The target was a catechol 2,3-dioxygenase-like lactoylglutathione lyase family enzyme from Pseudomonadota.

Target sequence: MTLQIDHISLSVANLNNAEKFYDAIMPILGAEKVGQSADALRYGVRNRSSSHNHSYLTIFEVQNSTNSTANHWCFRVDEREKVDAFYAQGIANRGRDAGKPGLRAEYHEGYYAAFLIDPSGNKIEAVCHSL

Starting minibinder sequence: QSDEERSEEIQEILEELDEYDEIYREIAAIVAALMIKGMDLDTLIERLRAAVAAVLASGGADFKDENGNSVQDILFGDDEELRAKFERMKRLAQ

In silico complex, binder last:
């Protein structure tokens, strides 16, 4: 069994702004919205007793949250066009540019990625590995 | 001015449209397309300021500037290939 990330959570200062942003980008990353409460948004496949395809993101609204771009999360997609769509949809829905789509040859010759800052300051990346 | 400062300026200009969600999304999507194409950021900022100023002056509806230019005319300029690609993608996404 290899290492797998079962889930991650992020803190946001405003759930409504986060909803606009994450509802736009998460489908492109292959994660559908699966839940919403007064202080949380949930995307992806939630844990099941009989499943090994658990993978989800929870967004929590946290009063006075402070986020750092020294860390980031990276989501893999299987087409460069999805990296472009991730970026464009994020910008259109209250995200900020943190690295336009392009090759990052310093990592390897097929590393195609884009970076966004969400409305609350979380840095996220989408990557496609292709040659 | 650094590229990071230019990106911050772009965001600040877009935020002038916070009350106009539909036109915000339209202009921001075009800005993203221009950035992916690699447009010079100073040119992009100049066009974005003009487009946003015109939208605010018109109140958001049926926008045309004083020369009859739409938001898309201001932002895409004479790049008809990118404009056509952008419009096709919009139709397919509907």
């Amino acid at each position: 069994m290899t290492l797998q990330i079962d889930h991650i959570s992020l803190s946001v200062a405003n759930l409504n702004n986060a909803e606009k942003f994450y509802d736009a980008i998460m489908p492109i990353l292959g994660a559908e919205k699966v839940g919403q409460s007064a202080d949380a948004l949930r995307y992806g496949v939630r844990n099941r007793s009989s499943s090994h395809n658990h993978s989800y993101l929870t967004i929590f609204e946290v009063q006075n949250s402070t986020n750092s771009t020294a860390n980031h999360w990276c989501f893999r997609v299987d087409e460069r066009e999805k990296v472009d769509a991730f970026y464009a949809q994020g910008i259109a829905n209250r995200g900020r540019d943190a690295g336009k789509p392009g090759l990052r040859a310093e990592y390897h010759e097929g590393y195609y990625a884009a970076f966004l800052i969400d409305p609350s300051g979380n840095k996220i990346e989408a990557v496609c590995h292709s040659l | 001015q650094s590229d990071e400062e230019r990106s911050e300026e772009i965001q600040e200009i877009l935020e002038e449209l916070d009350e106009y969600d539909e036109i915000y999304r339209e202009i921001a999507a075009i800005v993203a397309a221009l950035m992916i194409k690699g447009m010079d950021l100073d040119t992009l900022i100049e066009r974005l300021r003009a487009a946003v100023a015109a939208v605010l002056a018109s109140g958001g509806a049926d926008f045309k500037d004083e020369n009859g230019n739409s938001v898309q005319d201001i932002l895409f300029g004479d790049d008809e290939e990118l404009r056509a690609k952008f419009e096709r993608m919009k139709r397919l996404a509907q």

All structures and effects on binding described here were computed from models of the interface, not measured.

## Mutant 1: S7I+D78G

The starting design served as the first reference. Its Ser7, in helix 1, hydrogen-bonded to target Asp97, while Asp78, in a loop, had no stable contact with the target. S7I+D78G made predicted binding stronger, and the mutant became the reference.

Ile7 packed against Asp97, Gly78 stayed out of contact, and binder Met35 shifted from target Asp97 to Tyr87. The larger packing surface of isoleucine may have helped, although the two changes were not separated.

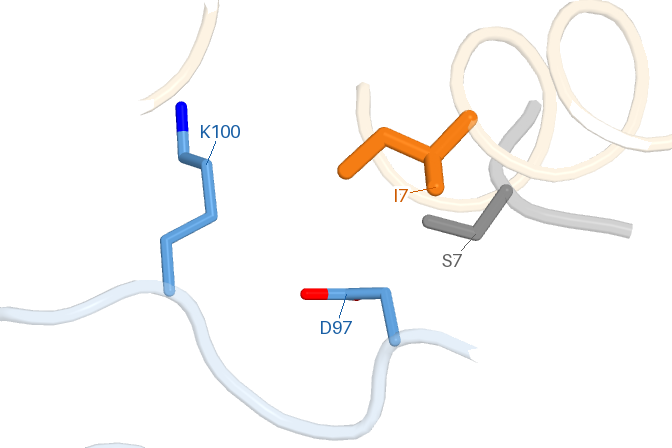
S7I beside target Asp97 and Lys100, with the old side chain gray, the new one orange and target residues blue. Throughout, dashed lines are the polar contacts of just the one model drawn; some don't hold up in repeat predictions, and the text doesn't count them.

## Mutant 2: R25F+L92S

Binder Arg25, in helix 2, grazed target Ala92 and Asn93, and Leu92, in helix 5, rested against target Glu81. The R25F+L92S substitutions greatly reduced predicted affinity.

Phe25 packed against Ala92 and Asn93, but Ser92 lost touch with the target, and binder Met35 returned from Tyr87 to Asp97. Removing the leucine's nonpolar bulk was a plausible cause, though the phenylalanine could also have contributed.

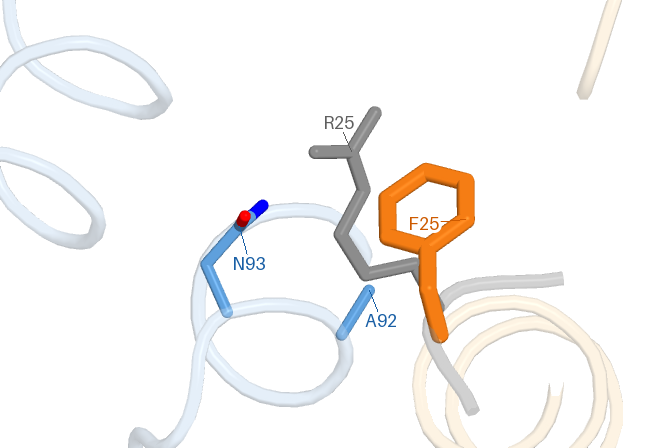
R25F with target Ala92 and Asn93.

## Mutant 3: Q11Y+A93Q

In helix 1, Gln11 lay against target Arg96 and hydrogen-bonded to it; in helix 5, Ala93 touched target Gln89. Against the reference, Q11Y+A93Q was predicted to bind far more weakly.

Tyr11 contacted target Ile91, Arg96 and Asp97 and bonded to the Asp97 backbone, while Gln93 added a hydrogen bond to Gln89. However, the bond to Arg96 disappeared, as did the packing of binder Ile7 and Met35. The larger side chains may have made their contacts at the expense of the surrounding fit.

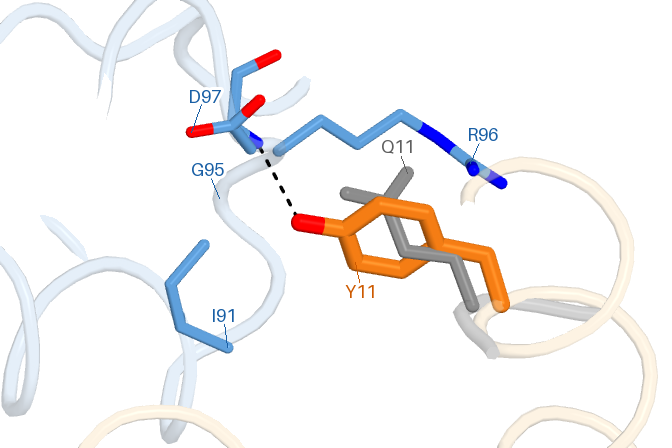
Q11Y among target Ile91, Gly95, Arg96 and Asp97.

## Mutant 4: D18K+Y20Q

Both changes fell in the loop after helix 1, where Asp18 formed a salt bridge with target Arg94 and Tyr20 had no lasting target contact. The pair was instructive because it impaired modelled binding.

Lys18 only brushed Arg94, and Gln20 found no partner. The likeliest reason for the loss was the charge reversal, which replaced an attraction with a positive charge near the arginine.

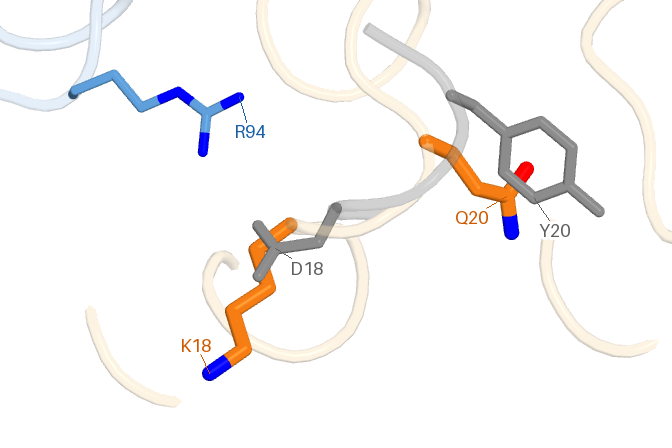
D18K+Y20Q with target Arg94.

## Mutant 5: R25I+M35E

Within helix 2, Arg25 lay at the fringe of target Ala92 and Asn93, and Met35 leaned on target Tyr87. The computed verdict on R25I+M35E was a loss.

Ile25 remained peripheral. Glu35 formed a salt bridge with target Lys100, and helix 5 gained contacts with target Glu81 and Ile28. Yet binder Asp18 lost its bridge to Arg94, Ile7 left Asp97, and Ala28 left Ile91. The new contacts apparently did not repay these losses.

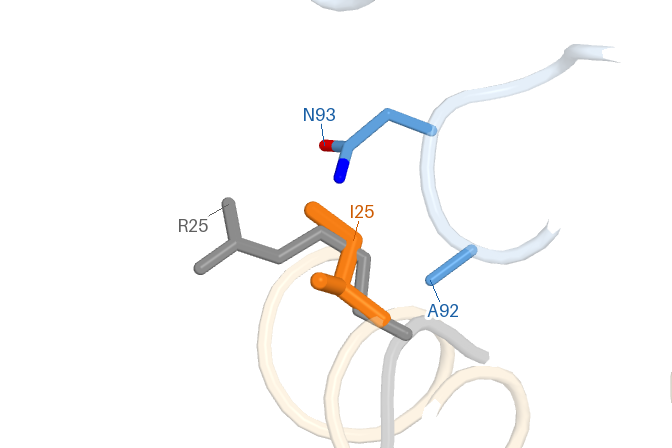
R25I with target Ala92 and Asn93.

## Mutant 6: A28V

The methyl group of Ala28, in helix 2, sat against target Ile91 and Ala92. A28V made predicted binding much weaker.

The mutant could not be placed reliably on the target. Valine adds just two methyl groups, so the result suggested that the binder and target helices met too closely here to admit a branched side chain.

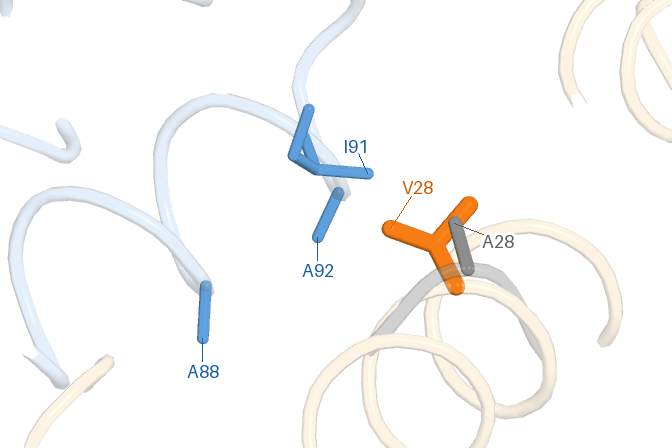
A28V laid onto the earlier design's pose, with target Ala88, Ile91 and Ala92.

## Mutant 7: E15Y

Glu15, in helix 1, formed a salt bridge with target Arg96. The E15Y substitution was about neutral for predicted affinity, and the reference was retained.

Tyr15 made only glancing contact with Arg96. The bridge therefore seemed to contribute little, as often happens when water competes for charged groups at a protein surface.

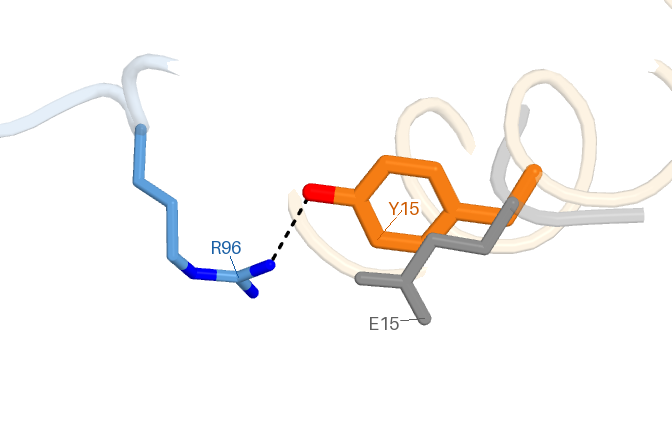
E15Y beside target Arg96.

## Mutant 8: E15I+M89R

This mutant changed Glu15, the partner of target Arg96, together with Met89 in helix 5, which lightly touched target Asp84 and Ala88. Relative to the reference, modelled binding was weaker.

Neither new residue held a contact. Binder Ile36 lost target Asp84 and Leu92 lost Glu81, while Met35 moved from Tyr87 to Asp97 and Asp21 gained a bridge to target Lys20. Since the Glu15 bridge had appeared dispensable, suspicion fell on Arg89, which may have disturbed nearby packing despite the acidic target residues around it.

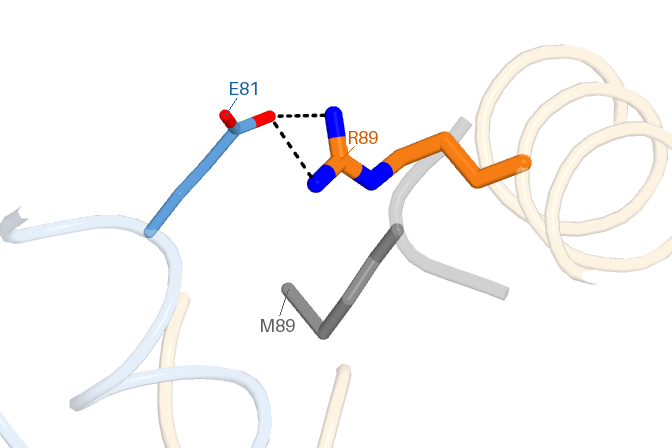
M89R and target Glu81, with the old binder laid onto the new pose.

## Mutant 9: E15D

E15D kept the negative charge that paired binder Glu15 with target Arg96 but shortened the side chain by one carbon. It was informative because it left predicted binding about the same, and it was not carried forward.

Asp15 no longer held Arg96. Binder Met35 exchanged its Tyr87 packing for a backbone hydrogen bond to target Lys100, and binder Arg88 met target Glu81. Again, the bridge appeared optional.

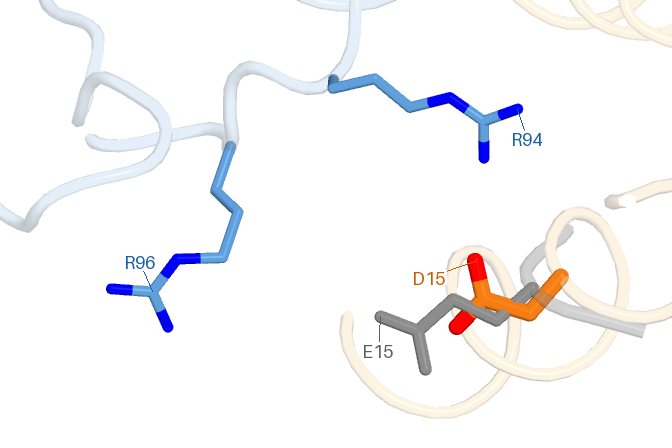
E15D with target Arg94 and Arg96.

## Mutant 10: A32Q

Ala32, one turn along helix 2 from Ala28, nestled among target Tyr87, Ala88 and Ile91. For A32Q, the computed verdict was a large loss.

No dependable binding arrangement emerged. Glutamine was probably too long for this snug, largely nonpolar site, where its amide would also have been costly to bury.

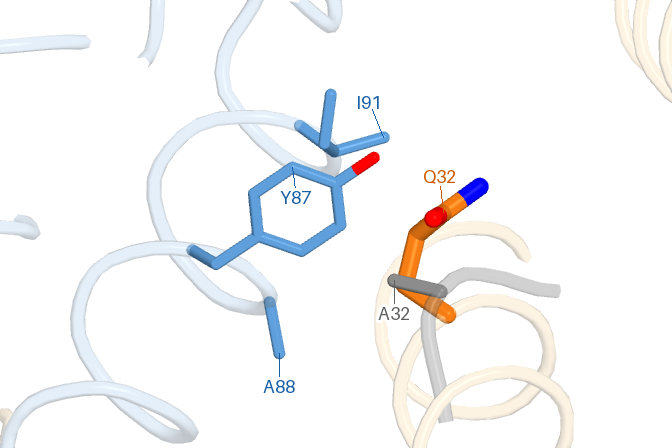
A32Q among target Tyr87, Ala88 and Ile91.

## Mutant 11: M35V

Met35, in helix 2, rested on the target's Tyr87. M35V made predicted binding stronger, and this mutant became the reference.

Val35 packed against target Lys100 instead. Binder Asp3 gained a salt bridge to the same lysine, and Gln11 gained a hydrogen bond to the backbone of target Gly95. The compact valine may have supported the lysine's hydrocarbon stem while letting helix 1 settle against the target.

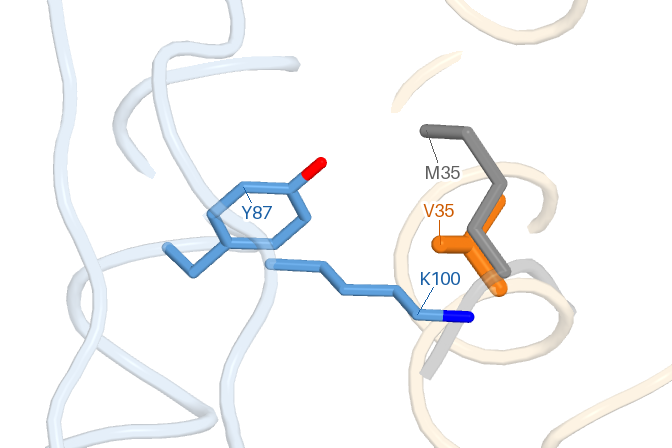
M35V with target Tyr87 and Lys100.

## Mutant 12: D18A+R25N

Loop residue Asp18 held target Arg94 through a salt bridge and a backbone hydrogen bond, whereas Arg25 skimmed target Ala92 and Asn93. The D18A+R25N substitutions reduced predicted affinity.

Ala18 scarcely reached Arg94, and Asn25 remained marginal. Binder Gln11 traded its bond to Gly95 for packing against Asp97, and Asp21 gained a bridge to target Lys20. As with D18K, loss of the carboxylate was the probable cause, though neither mutant isolated it.

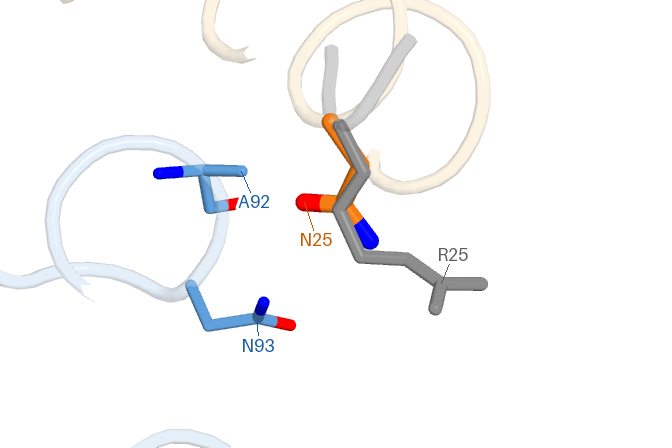
R25N with target Ala92 and Asn93.

## Mutant 13: Y24P+A32F

In helix 2, Tyr24 lay against target Arg94, and Ala32 faced target Tyr87, Ala88 and Ile91. Compared with the reference, Y24P+A32F was far weaker in predicted binding.

The model gave no trustworthy complex, and either change could have been responsible. Proline removes the aromatic ring and interrupts helical hydrogen bonding, while phenylalanine probably overfilled the space around position 32.

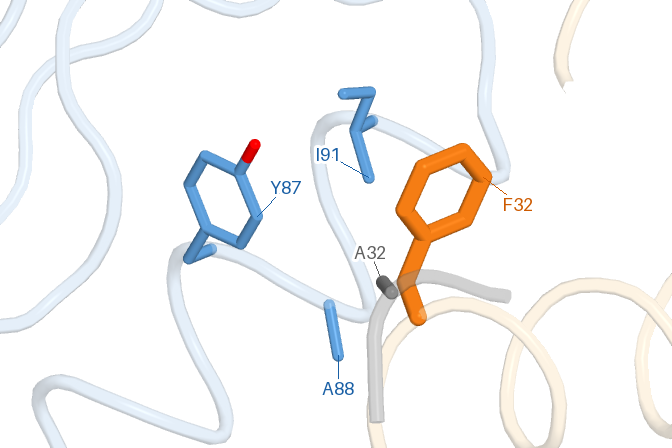
A32F among target Tyr87, Ala88 and Ile91.

## Mutant 14: A32L+A93F

Two binder alanines were enlarged: Ala32, against target Tyr87, Ala88 and Ile91, and Ala93, against target Gln89. The combination was notable because it severely impaired modelled binding.

The binder's placement was again uncertain. A role for Phe93 could not be excluded, but polar, aromatic and aliphatic replacements of Ala32 had now all accompanied the same result, pointing to size as the shared problem.

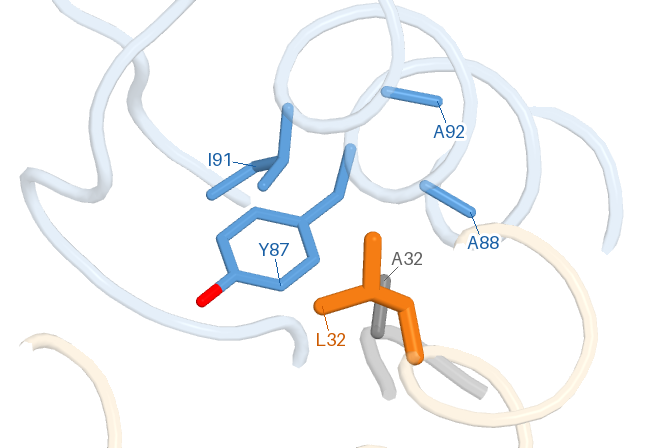
A32L with target Tyr87, Ala88, Ile91 and Ala92.

## Mutant 15: V35M+T43I

Val35, which contacted target Lys100, was returned to methionine, and Thr43, in helix 3 and without a steady target partner, became isoleucine. The predicted result was a loss.

Met35 only grazed Tyr87 and Lys100, and Ile43 stayed off the interface. Binder Asp3 lost its bridge to Lys100, and Gln11 lost its bonds to the target backbone at Gly95 and Asp97. This reversal supported the idea that valine helped seat helix 1.

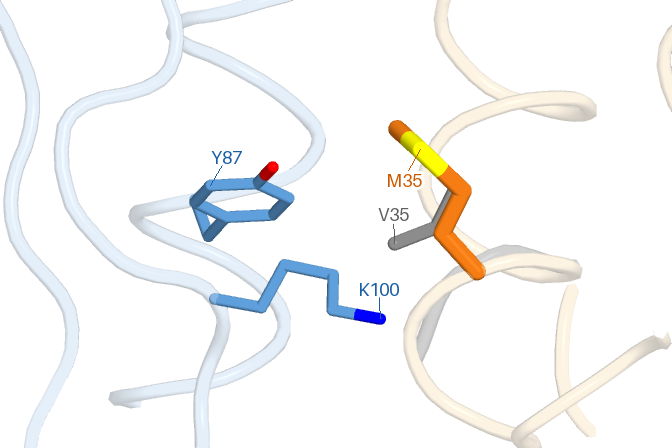
V35M with target Tyr87 and Lys100.

## Mutant 16: R25D+I36S

Arg25 made slight contact with target Ala92 and Asn93, while Ile36, farther along helix 2, fitted against target Asp84, Tyr87 and Pro101. R25D+I36S made predicted binding much weaker.

No reliable pose was found. Serine probably could not replace isoleucine's nonpolar contact with the tyrosine and proline rings. Aspartate, a poor helix former, may have added to the cost.

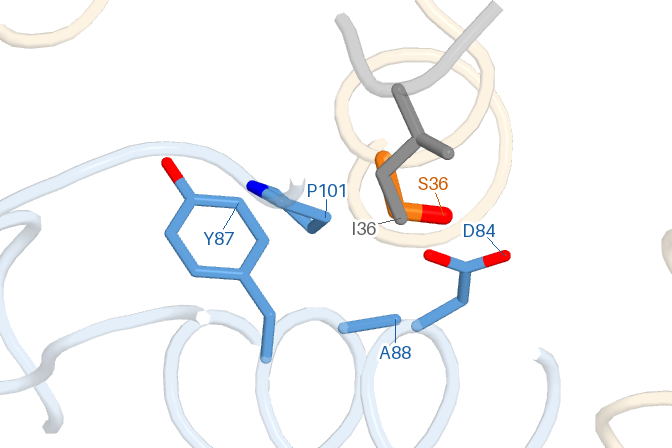
I36S among target Asp84, Tyr87, Ala88 and Pro101.

## Mutant 17: I7S+L41M

Ile7 packed against target Asp97, and Leu41, in helix 3, had no persistent target contact. The I7S+L41M substitutions lowered predicted affinity.

Ser7 hardly touched Asp97, and Met41 remained out of contact. The bridge from binder Asp3 to Lys100 vanished, along with the bonds from Gln11 to the target backbone. Together with the first mutant, this suggested that isoleucine helped hold helix 1 in place.

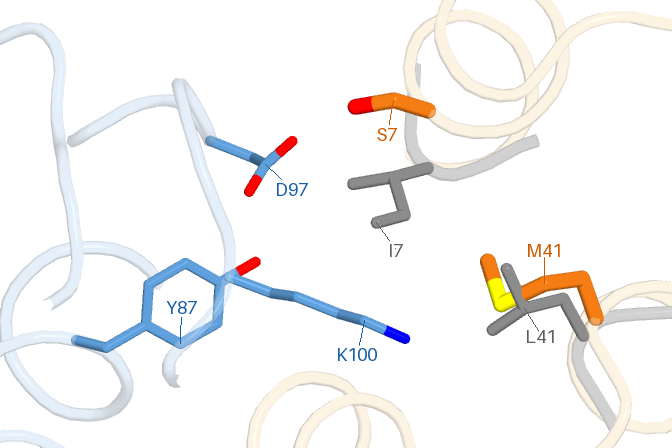
I7S+L41M with target Tyr87, Asp97 and Lys100.

## Mutant 18: L75F+E87A

Neither Leu75, in helix 4, nor Glu87, in helix 5, made steady contact with the target. Against the reference, L75F+E87A was predicted to bind more strongly, and both changes were kept.

Phe75 and Ala87 also stayed off the interface, but binder Arg88 gained a salt bridge to target Glu79, and Ala93 reached target Ile28. Direct contacts at the changed positions did not explain the gain; an adjustment of helix 5 was one possibility.

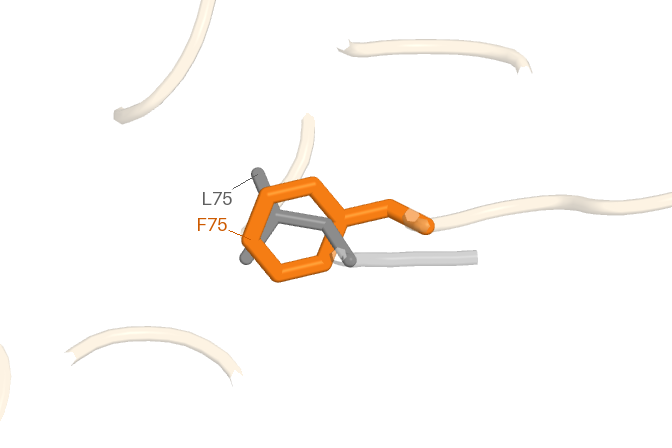
L75F, with no target residue near enough to be drawn.

## The final design

The best design combined S7I+M35V+L75F+D78G+E87A. It was predicted to bind far better than the starting design, and its interface was modelled with confidence.

Final sequence: QSDEERIEEIQEILEELDEYDEIYREIAAIVAALVIKGMDLDTLIERLRAAVAAVLASGGADFKDENGNSVQDIFFGGDEELRAKFARMKRLAQ

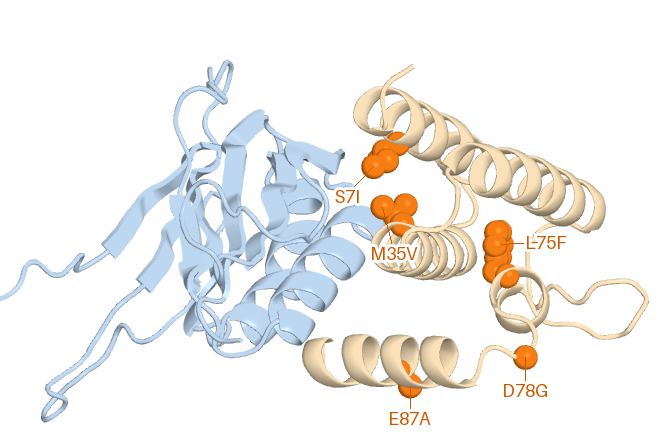
The final complex, with the target pale blue, the binder pale orange and side chains that differ from the start as orange spheres.

## What the predictions favored

At the center of the interface, the predictions favored a close fit between binder helix 2 and the target helix bearing Tyr87, Ala88, Ile91 and Ala92. This called for alanine at binder positions 28 and 32, a larger nonpolar residue such as isoleucine at 36, and a compact valine at 35 beside target Lys100.

Around that center, the favored binder met the target's basic residues with acids: Asp18 and Asp21 paired with Arg94, against which Tyr24 also packed, and Asp3 paired with Lys100. Binder Ile7 supplied packing, and Gln11 bonded to the target backbone, whereas position 15 tolerated losing its salt bridge. On helix 5, Lys85 and Arg88 paired with target Asp84, Glu79 and Glu81, while Met89, Leu92 and Ala93 provided nonpolar contact. Several of these roles rested only on modelled contacts or paired changes.

The predictions argued most clearly against enlarging binder Ala28 or Ala32. With less certainty, they also disfavored removing the acid at 18, placing proline in helix 2, adding an aromatic ring at 11, or putting polar residues at 36, 89 or 92. A new contact was generally not favored when it came at the expense of the fit around it.